The surface this antibody Fv covers is made of a lysine-rich helix, the strands beside it and several nearby loops. It belongs to an FeS cluster biogenesis domain-containing protein from Bacillaceae.

Target sequence: MKVTITKSAAEVLNKKIGDQQGYLKIQYVTEGLACGSGIPTLLFISSKDETKDVLFETSFRPVIVEKSQMINFDEDLTIDYSDSVNSFQLKSPQQIVNGRMSFIM

Starting design: VH: QVQLQESGPGLVKPSETLSLTCTVSGFSINYFFWSWIRQPPGKGLEWIGYIDGNGNSNFHSPLKSRVTISVDTSKNQFSLKLSSVTAADTAVYYCAKESLYYSSLRNVYYGLDYWGQGTLVTVSS VL: DIQMTQSPSSLSASVGDRVTITCRASENIDNSLAWYQQKQGKAPKLLLYAADKLEDGVPSRFSGSGSGTDYTLTISSLQPEDFATYFCQHSDSSTSTFGQGTKLEIK

In silico complex, binder last:
């Protein structure tokens, strides 16, 4: 699994995060949804779980994903930001995985 | 250690396509931005465009209609194609790695921290 | 597009001199400026990023200053290996633009 962060996304993330300590995390959220459904969400969290989380290097900050959730994602993922919809996007080479991805601090 | 190396034909005929490949060693192509820059003999530097490991890219506006940049992560390479060349496209072509620098001031800054040796491409009949 | 204008276009100096090279942007670039050194026949080398931050391995005689539209590269005591062409560069998330260069020659 590979994760990239575009220049646009890095700029928006850095404005929101600054020099705060923490980790970017992609989490597939199924809470309150139908069985087998879920929504990818981008989080900024204070600590990682060394036993459950896998770290992926990027051109910006590293991104973590829970091992158990990696099967829910395509092999190649891009975190992008769209100025036109004022939202983060999660993409793969073939598709937009979530065109309006929430960022939660 | 880290090395970027340009390869491709040194001579291209007018109206044809200039094609170059940059081979990267010492870094994974997945983690950075990768740029093409050219320098006509005796002149300054002109940025052409960049690409990342997932194919996200942007280009210098005057060249955009003629430029394609691609990435091959399995070979740790990225490539430039410039179509419909003329004598004005004669230049030394460089590939380069671009790093992001960020600080407590909430700004992101850029720098081309590693460069290839450059390769001269001449457009001539 | 943002335009970058360097001055002077060429400069003669002696070893030990203090040298300044300026770069002016067509609009405020908020220190989004890098400086490069290019020796004849070689690829450029990154000297400074973010207007005033020294790249690792670059001698401390190189420094940067400025803000807004006006930026300066300073060499505090010129060494023989510093004779080269110097370029400024503005970059953002979309594009990049180089200045036209300043050739620094031995007097």
């Amino acid at each position: 699994m590979k994760v990239t962060i575009t220049k646009s996304a890095a700029e928006v993330l850095n404005k929101k995060i600054g020099d705060q300590q923490g980790y970017l995390k992609i989490q597939y959220v199924t809470e309150g949804l139908a069985c087998g459904s879920g929504i990818p969400t981008l989080l900024f969290i204070s600590s990682k779980d060394e036993t459950k989380d896998v770290l992926f290097e990027t051109s910006f900050r590293p991104v973590i994903v829970e091992k158990s959730q990696m099967i829910n994602f395509d092999e190649d993922l891009t975190i992008d930001y769209s100025d036109s919809v004022n939202s983060f996007q999660l993409k793969s080479p073939q598709q937009i995985v979530n065109g309006r991805m929430s960022f939660i601090m | 250690q880290v090395q970027l190396q340009e390869s491709g034909p040194g001579l291209v005929k007018p109206s044809e396509t200039l094609s170059l490949t940059c081979t990267v060693s010492g870094f994974s192509i997945n983690y950075f931005f990768w740029s093409w820059i050219r320098q006509p003999p005796g002149k300054g530097l002109e940025w052409i465009g960049y690409i990342d490991g997932n194919g996200n890219s942007n280009f210098h506006s005057p060249l955009k209609s003629r430029v394609t940049i691609s990435v091959d992560t399995s070979k740790n390479q990225f490539s430039l194609k410039l179509s419909s060349v003329t004598a004005a496209d004669t230049a030394v072509y460089y590939c380069a790695k671009e790093s992001l620098y960020y600080s407590s001031l909430r700004n992101v800054y850029y720098g081309l921290d590693y460069w290839g040796q450059g390769t001269l491409v001449t457009v001539s009949s | 597009d943002i335009q970058m204008t360097q001055s002077p276009s060429s400069l003669s100096a002696s070893v030990g001199d203090r040298v300044t090279i300026t770069c002016r942007a067509s609009e405020n670039i908020d220190n989004s400026l890098a400086w490069y050194q290019q020796k004849q026949g070689k690829a450029p080398k990154l000297l400074l990023y973010a207007a005033d931050k020294l790249e690792d391995g670059v001698p401390s005689r190189f420094s940067g200053s400025g803000s807004g539209t006006d930026y300066t590269l300073t060499i505090s005591s010129l060494q023989p290996e510093d004779f080269a062409t110097y370029f400024c560069q503005h970059s953002d998330s979309s594009t990049s633009t180089f200045g036209q260069g300043t050739k620094l020659e031995i007097k």

Every structure and binding outcome here is predicted, and none is measured. Binder residues carry VH or VL and are numbered sequentially along each chain; all others are the target's. Each round mutates the incumbent, the best design so far.

Does VH Asn30Thr + VH Val108Met improve complementarity with the target? No, predicted binding worsens sharply. VH Asn30 in CDR-H1 hydrogen-bonds to Lys2, and VH Val108 in CDR-H3 rests against Glu11 and Asn14 of the helix. The variant has no reliable pose, and the old contacts do not explain the fall.

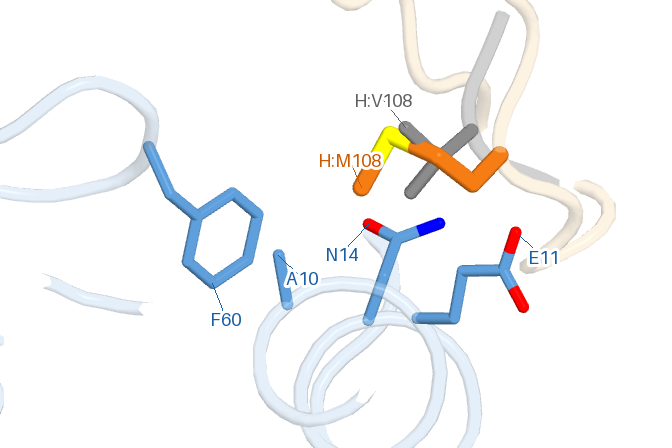
VH Val108Met near Ala10, Glu11, Asn14 and Phe60, with the old side chain gray, the new one orange and target residues blue. In every panel, a dashed line is a polar contact in that particular model; some don't hold up in repeat predictions, and the text doesn't count them.

Does the VH Leu100Ile + VH Tyr102Asp variant retain less affinity than the incumbent? Yes, it is predicted to retain less. In CDR-H3, VH Leu100 only grazes Ala10, Ser59 and Phe60, while VH Tyr102 lies against Phe60. The new pose is uncertain, but a charged aspartate may be a poor neighbor for that ring.

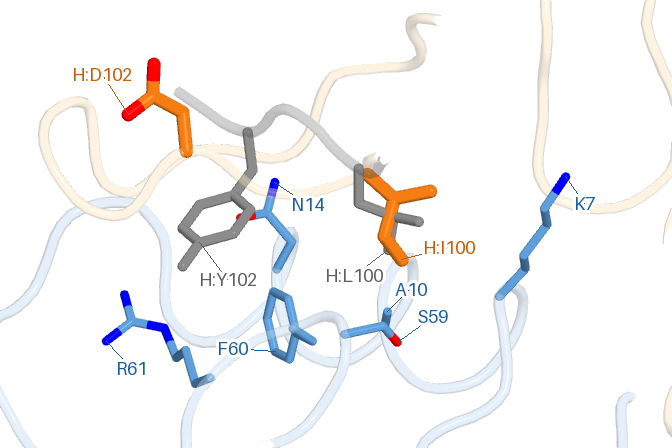
VH Leu100Ile + VH Tyr102Asp with Ala10, Ser59, Phe60 and Arg61.

Is VH Tyr31Ile + VH Val108Met + VL Ser93Lys a gain-of-affinity combination? Yes, predicted affinity improves, and this becomes the incumbent. VH Ile31 keeps the tyrosine's contact with Glu57 and backbone hydrogen bond to Ser59, and adds Thr58. The longer, flexible VH Met108 reaches Ala10 and Phe60 as well as Glu11 and Asn14, while VH Leu100 settles against Ser59 and Phe60. In CDR-L3, VL Lys93 stays beside Lys7 and Ser8, loses a backbone hydrogen bond to Glu11 and forms a salt bridge with Asp83. Better filling and charge pairing may both contribute.

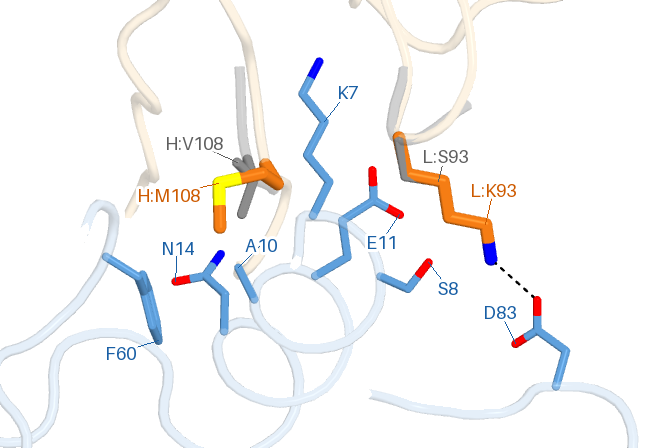
VL Ser93Lys + VH Val108Met with Lys7, Ala10, Glu11, Asn14, Phe60 and Asp83.

Does binding get worse or better with VH Leu100Gln + VH Arg106Tyr + VH Tyr110Phe? Much worse, the prediction says, and no dependable pose emerges. Glutamine puts a polar group by Phe60, and phenylalanine lacks the hydroxyl with which VH Tyr110 can bond to Glu11. VH Arg106 hydrogen-bonds to Asn14 and the Lys15 backbone, an arrangement a rigid ring might disturb.

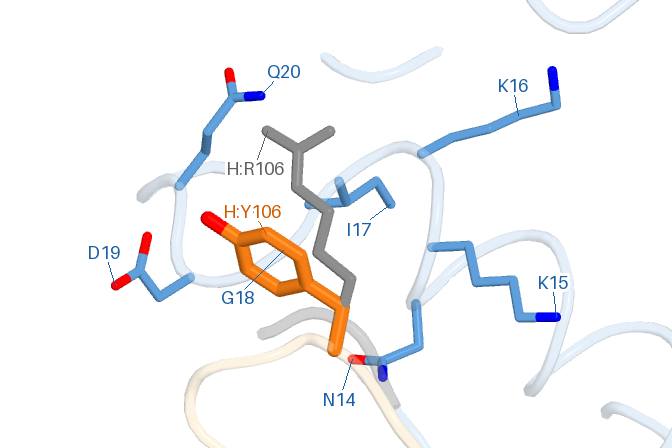
VH Arg106Tyr beside Asn14, Lys15, Lys16 and Gly18.

If VH Asn54His + VH Met108Trp were the only difference from the incumbent, would binding remain the same? No, it is expected to drop steeply. VH Asn54 in CDR-H2 hydrogen-bonds to Lys2, Thr4, Thr78 and the Leu77 backbone on the strands, and VH Met108 fits between the helix and Phe60. The variant cannot be placed reliably; either site may be too tight for a ring.

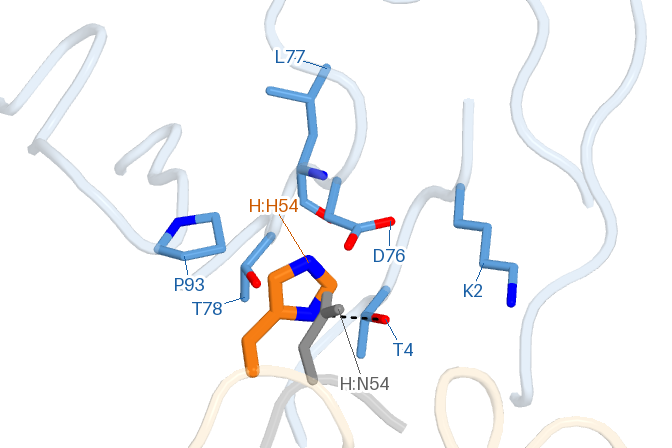
VH Asn54His with Lys2, Thr4, Leu77 and Thr78.

Does VH Tyr50Gly + VH Gly53Ala + VH Ser103Asn raise, lower or preserve binding? It lowers predicted binding greatly, leaving the pose unresolved. In CDR-H2, glycine removes the VH Tyr50 side chain that meets Lys7, and alanine may strain the backbone through which VH Gly53 bonds to Lys2. VH Ser103 only brushes Asn14.

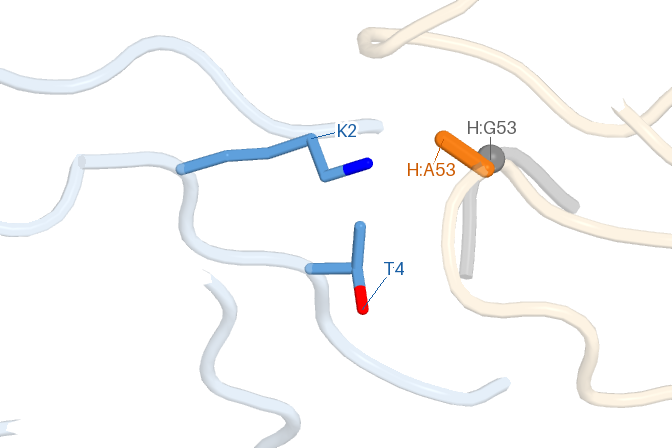
VH Gly53Ala near Lys2 and Thr4.

Does VH Gly53Asp + VH Tyr110Gln + VL Lys93Tyr improve the fit to the target? No, modelled binding is far weaker, with no trustworthy pose. VH Gly53 again acquires a side chain, the VH Tyr110 ring against Lys7 disappears, and tyrosine cannot replace the salt bridge from VL Lys93 to Asp83. Any of these could be responsible.

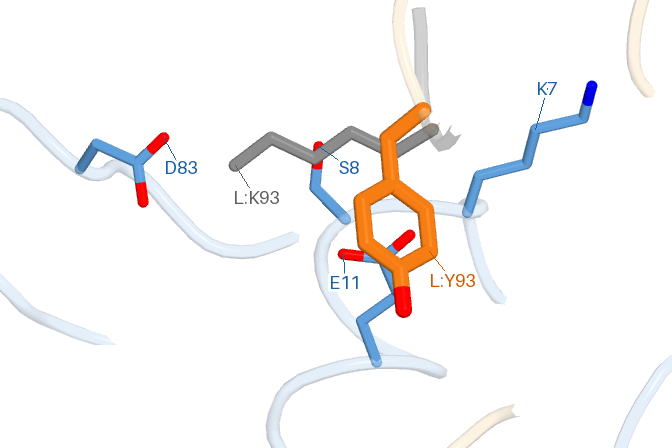
VL Lys93Tyr, laid onto the earlier design's pose, with Lys7, Ser8, Glu11 and Asp83.

Does the VH Phe33Trp + VL Lys93Asp variant hold less affinity than the incumbent? Yes, far less by prediction. VH Phe33 in CDR-H1 sits among Thr6, Lys7 and Ser59, where tryptophan may be too large. Aspartate at VL 93 could repel Glu11 and Asp83, though no firm pose is available to show it.

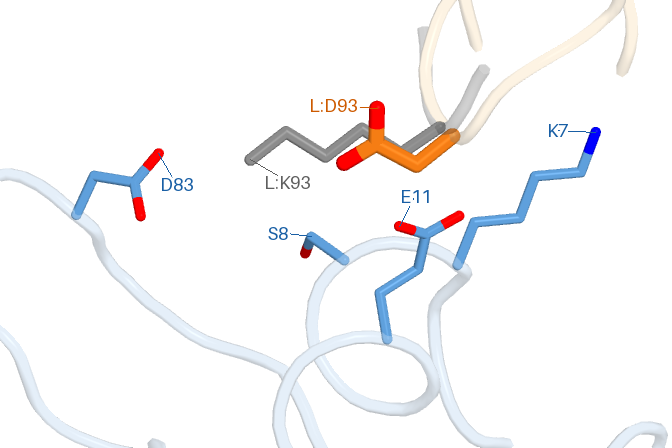
VL Lys93Asp with Lys7, Ser8, Glu11 and Asp83.

Is VH Glu98Val + VL Lys93Gln a gain-of-affinity pair? No, it cuts predicted affinity heavily, and the pose is undetermined. VH Glu98 in CDR-H3 pairs with Lys7, as VL Lys93 does with Asp83. Neutral replacements can form neither salt bridge, which plausibly accounts for the loss.

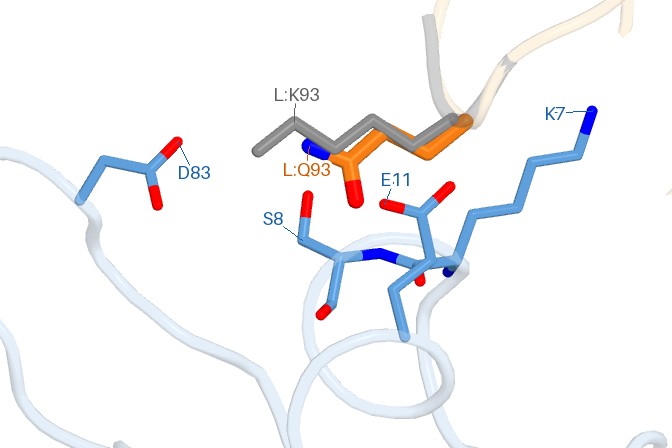
VL Lys93Gln, laid onto the earlier design's pose, near Lys7, Glu11 and Asp83.

Is binding worse or better with VH Tyr50Asp + VL Asp92Ser? Better, according to the prediction, so this pair is carried forward. Where tyrosine merely leaned on Lys7, VH Asp50 forms a salt bridge with it. VL 92 only skims the target, but removing its negative charge near Glu11 may help VL Lys93, which now pairs with that glutamate too. VH Ile31 gains Lys2 and VH Phe32 gains Ser59, while VH Phe33 and VH Leu100 leave Ser59 and VH Tyr102 leaves Phe60. The new charge pairs seem to outweigh those losses.

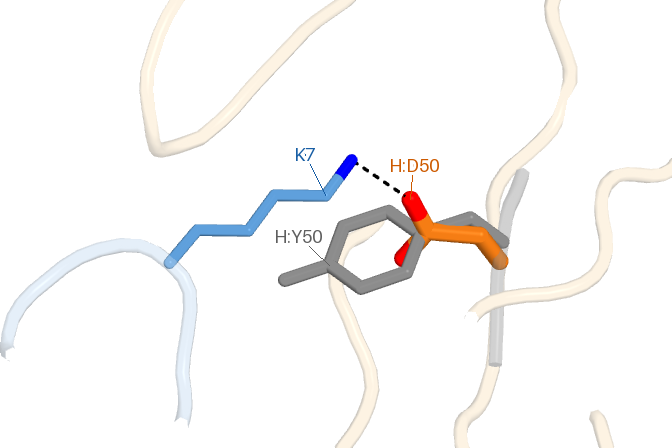
VH Tyr50Asp beside Lys7.

With VH Leu100Arg + VL Ser92Phe as the only difference, would binding stay the same? No, computed binding falls a long way. VH Arg100 gives up Phe60 for a salt bridge with Glu57, a hydrogen bond to the Thr58 backbone and contact with Ser59, and VH Tyr102 meets Arg61. VL Phe92 finds no lasting partner. Meanwhile VH Tyr110 and VL Lys93 both lose Lys7, and the latter's bridge to Glu11 breaks. Gains on the loop apparently cannot repay a looser hold on the helix.

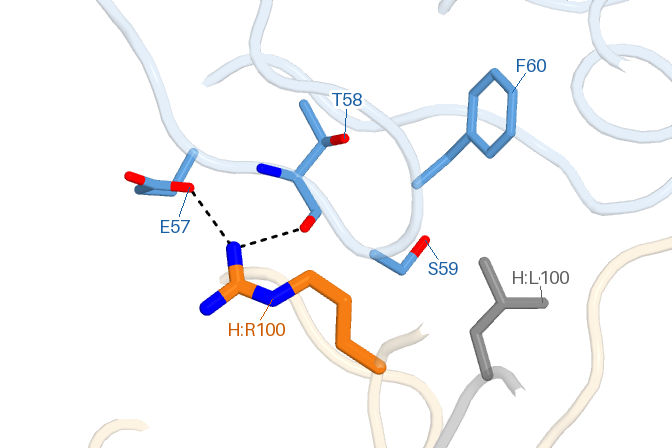
VH Leu100Arg with Glu57, Thr58, Ser59 and Phe60.

Does VH Ile31Phe + VH Phe33His + VH Leu100Met raise, lower or preserve binding? It lowers it severely in the model, which settles on no pose. Phenylalanine may crowd the space VH Ile31 fills among Lys2, Thr4, Glu57 and Thr58. Histidine offers Lys7 a more polar ring, and methionine changes the shape presented to Phe60.

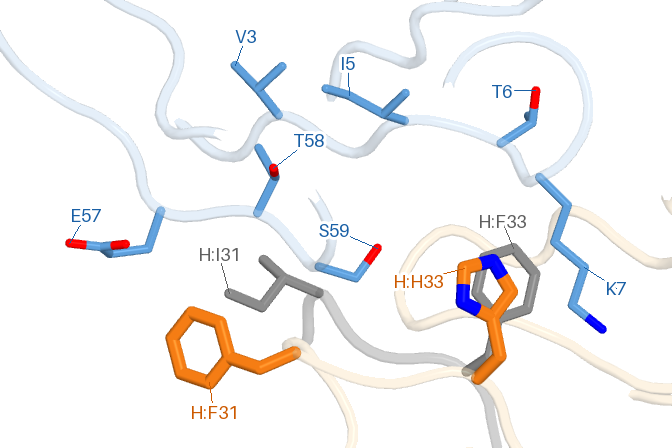
VH Ile31Phe + VH Phe33His near Thr6, Lys7, Glu57, Thr58 and Ser59.

Does VH Phe33Asn + VH Asp50Asn improve complementarity? No, predicted binding is much poorer and the pose unreliable. Both mutations affect partners of Lys7, one removing the ring alongside it and the other neutralizing a salt-bridging acid. Amides probably supply neither the surface nor the charge this lysine prefers.

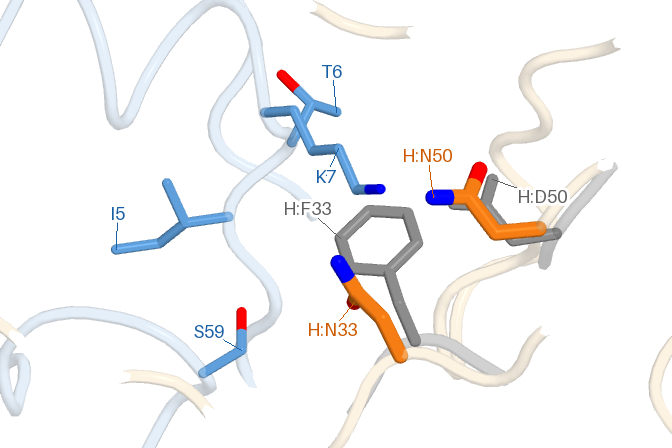
VH Phe33Asn + VH Asp50Asn, laid onto the earlier design's pose, with Thr6, Lys7 and Ser59.

Does the VH Asn30Thr + VH Leu105Ser variant retain less affinity? No, it is predicted to hold more, and it takes over as incumbent. VH Leu105 in CDR-H3 has no stable contact, whereas the small, polar serine touches Asp19 and bonds to Asn14 through its backbone. VH Thr30 lies against Lys2, as asparagine does. VH Ile31 regains its backbone bond to Ser59, VH Phe33 returns to Ser59 and VH Asn56 bonds to Thr4, although VH Ile31 leaves Lys2 and VH Phe32 leaves Ser59. Both mutations from the first round now belong to improved designs, so their effects seem to depend on context.

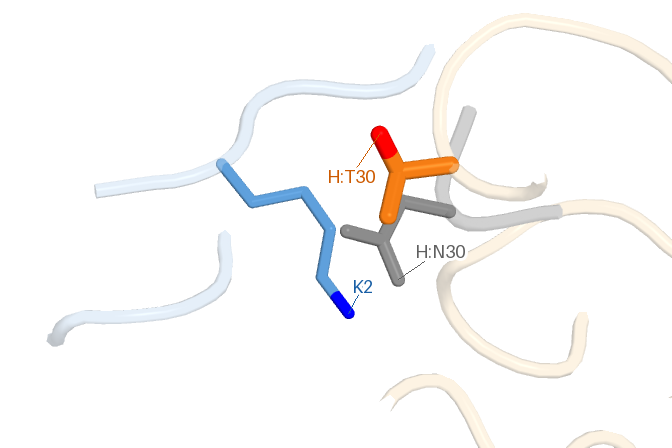
VH Asn30Thr beside Lys2.

Is VL Asp30Asn + VL Lys53Asn a gain-of-affinity pair? No, predicted affinity drops markedly, and no credible pose is found. Neither VL Asp30 in CDR-L1 nor VL Lys53 in CDR-L2 steadily touches the target, so contacts offer no explanation.

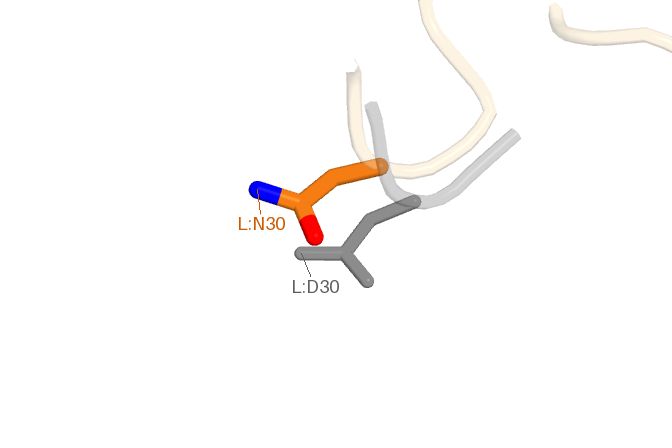
VL Asp30Asn, laid onto the earlier design's pose, with no target residue close enough to draw.

Does binding get worse or better with VH Tyr109Leu + VL Asp30Asn? Far worse, as modelled, and again the pose is in doubt. Neither original residue has a lasting target contact. VH Tyr109 might support CDR-H3 between its contacting neighbors, but that is conjecture.

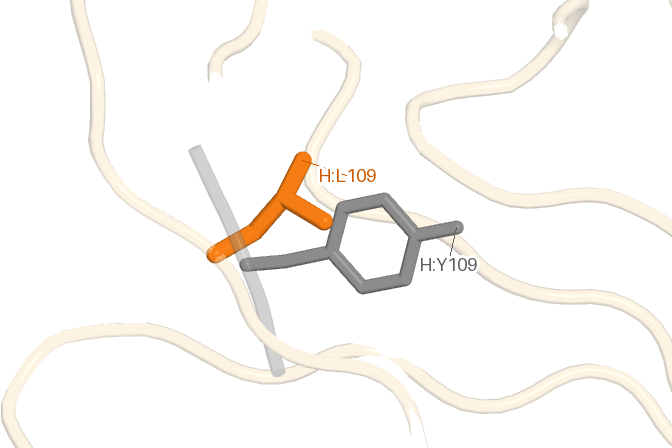
VH Tyr109Leu, with no target residue near enough to show.

If VH Gly111Ala + VL Lys53Asn were the only difference, would binding remain the same? Yes, predicted binding is about the same, and the incumbent stays. Neither VH 111 in CDR-H3 nor VL 53 engages the target before or after, and the added methyl group and lost charge appear tolerated together.

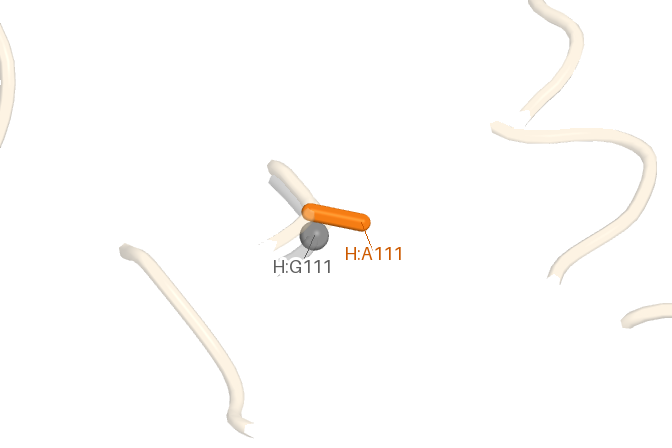
VH Gly111Ala, with no target residue in drawing range.

Does VH Gly111Ala + VL Asp30Asn raise, lower or preserve binding? It lowers predicted binding, though neither position makes steady contact in either form. Since the alanine is tolerated in the previous round and every variant with VL Asp30Asn falls, suspicion rests on losing the aspartate. It may shape its loop or attract the lysine-rich helix from a distance.

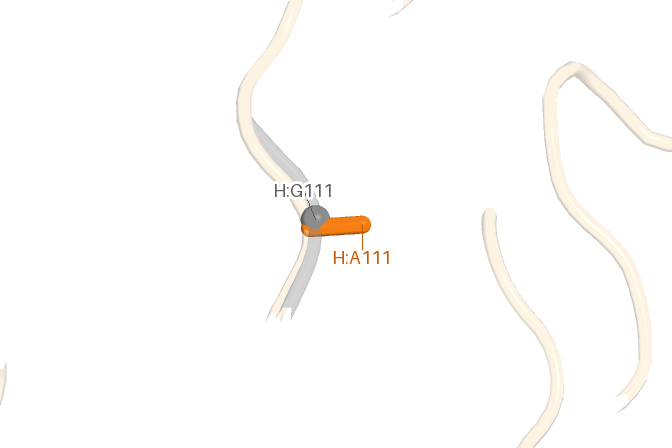
VH Gly111Ala, with no target residue close enough to appear.

The best design overall therefore carries VH Asn30Thr + VH Tyr31Ile + VH Tyr50Asp + VH Leu105Ser + VH Val108Met + VL Asp92Ser + VL Ser93Lys. It is predicted to bind far better than the start, with a confidently modelled interface.

Final design: VH: QVQLQESGPGLVKPSETLSLTCTVSGFSITIFFWSWIRQPPGKGLEWIGDIDGNGNSNFHSPLKSRVTISVDTSKNQFSLKLSSVTAADTAVYYCAKESLYYSSSRNMYYGLDYWGQGTLVTVSS VL: DIQMTQSPSSLSASVGDRVTITCRASENIDNSLAWYQQKQGKAPKLLLYAADKLEDGVPSRFSGSGSGTDYTLTISSLQPEDFATYFCQHSSKSTSTFGQGTKLEIK

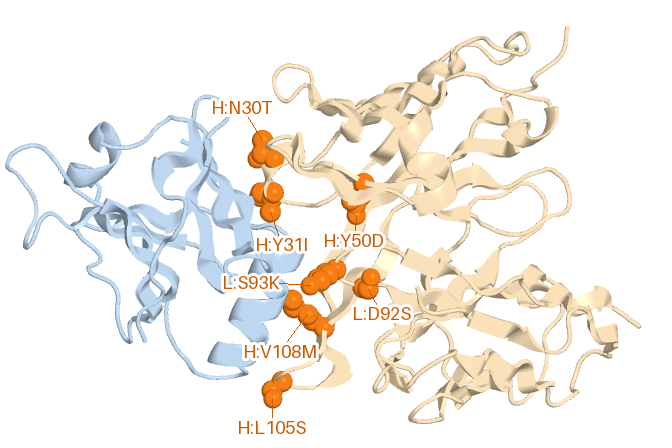
The final complex, with the target pale blue, the binder pale orange and side chains that differ from the start as orange spheres.

For this target, the predictions favor surrounding Lys7 with acids at VH 50 and VH 98 and aromatic rings at VH 33 and VH 110, while a lysine at VL 93 pairs with Glu11 and Asp83. They favor leucine at VH 100 and methionine at VH 108 against Phe60, and isoleucine at VH 31 along Glu57 to Ser59. The strands suit glycine at VH 53 and asparagines at VH 54 and VH 56, bonding to Lys2, Thr4 and Thr78. Around Asn14, serine at VH 105 and arginine at VH 106 supply backbone hydrogen bonds.

They disfavor removing the paired charges, putting larger rings into close-fitting sites, trading the hold on the helix for loop contacts, and neutralizing VL Asp30 despite its lack of contact. Because every round combines mutations, each single-position preference remains an inference.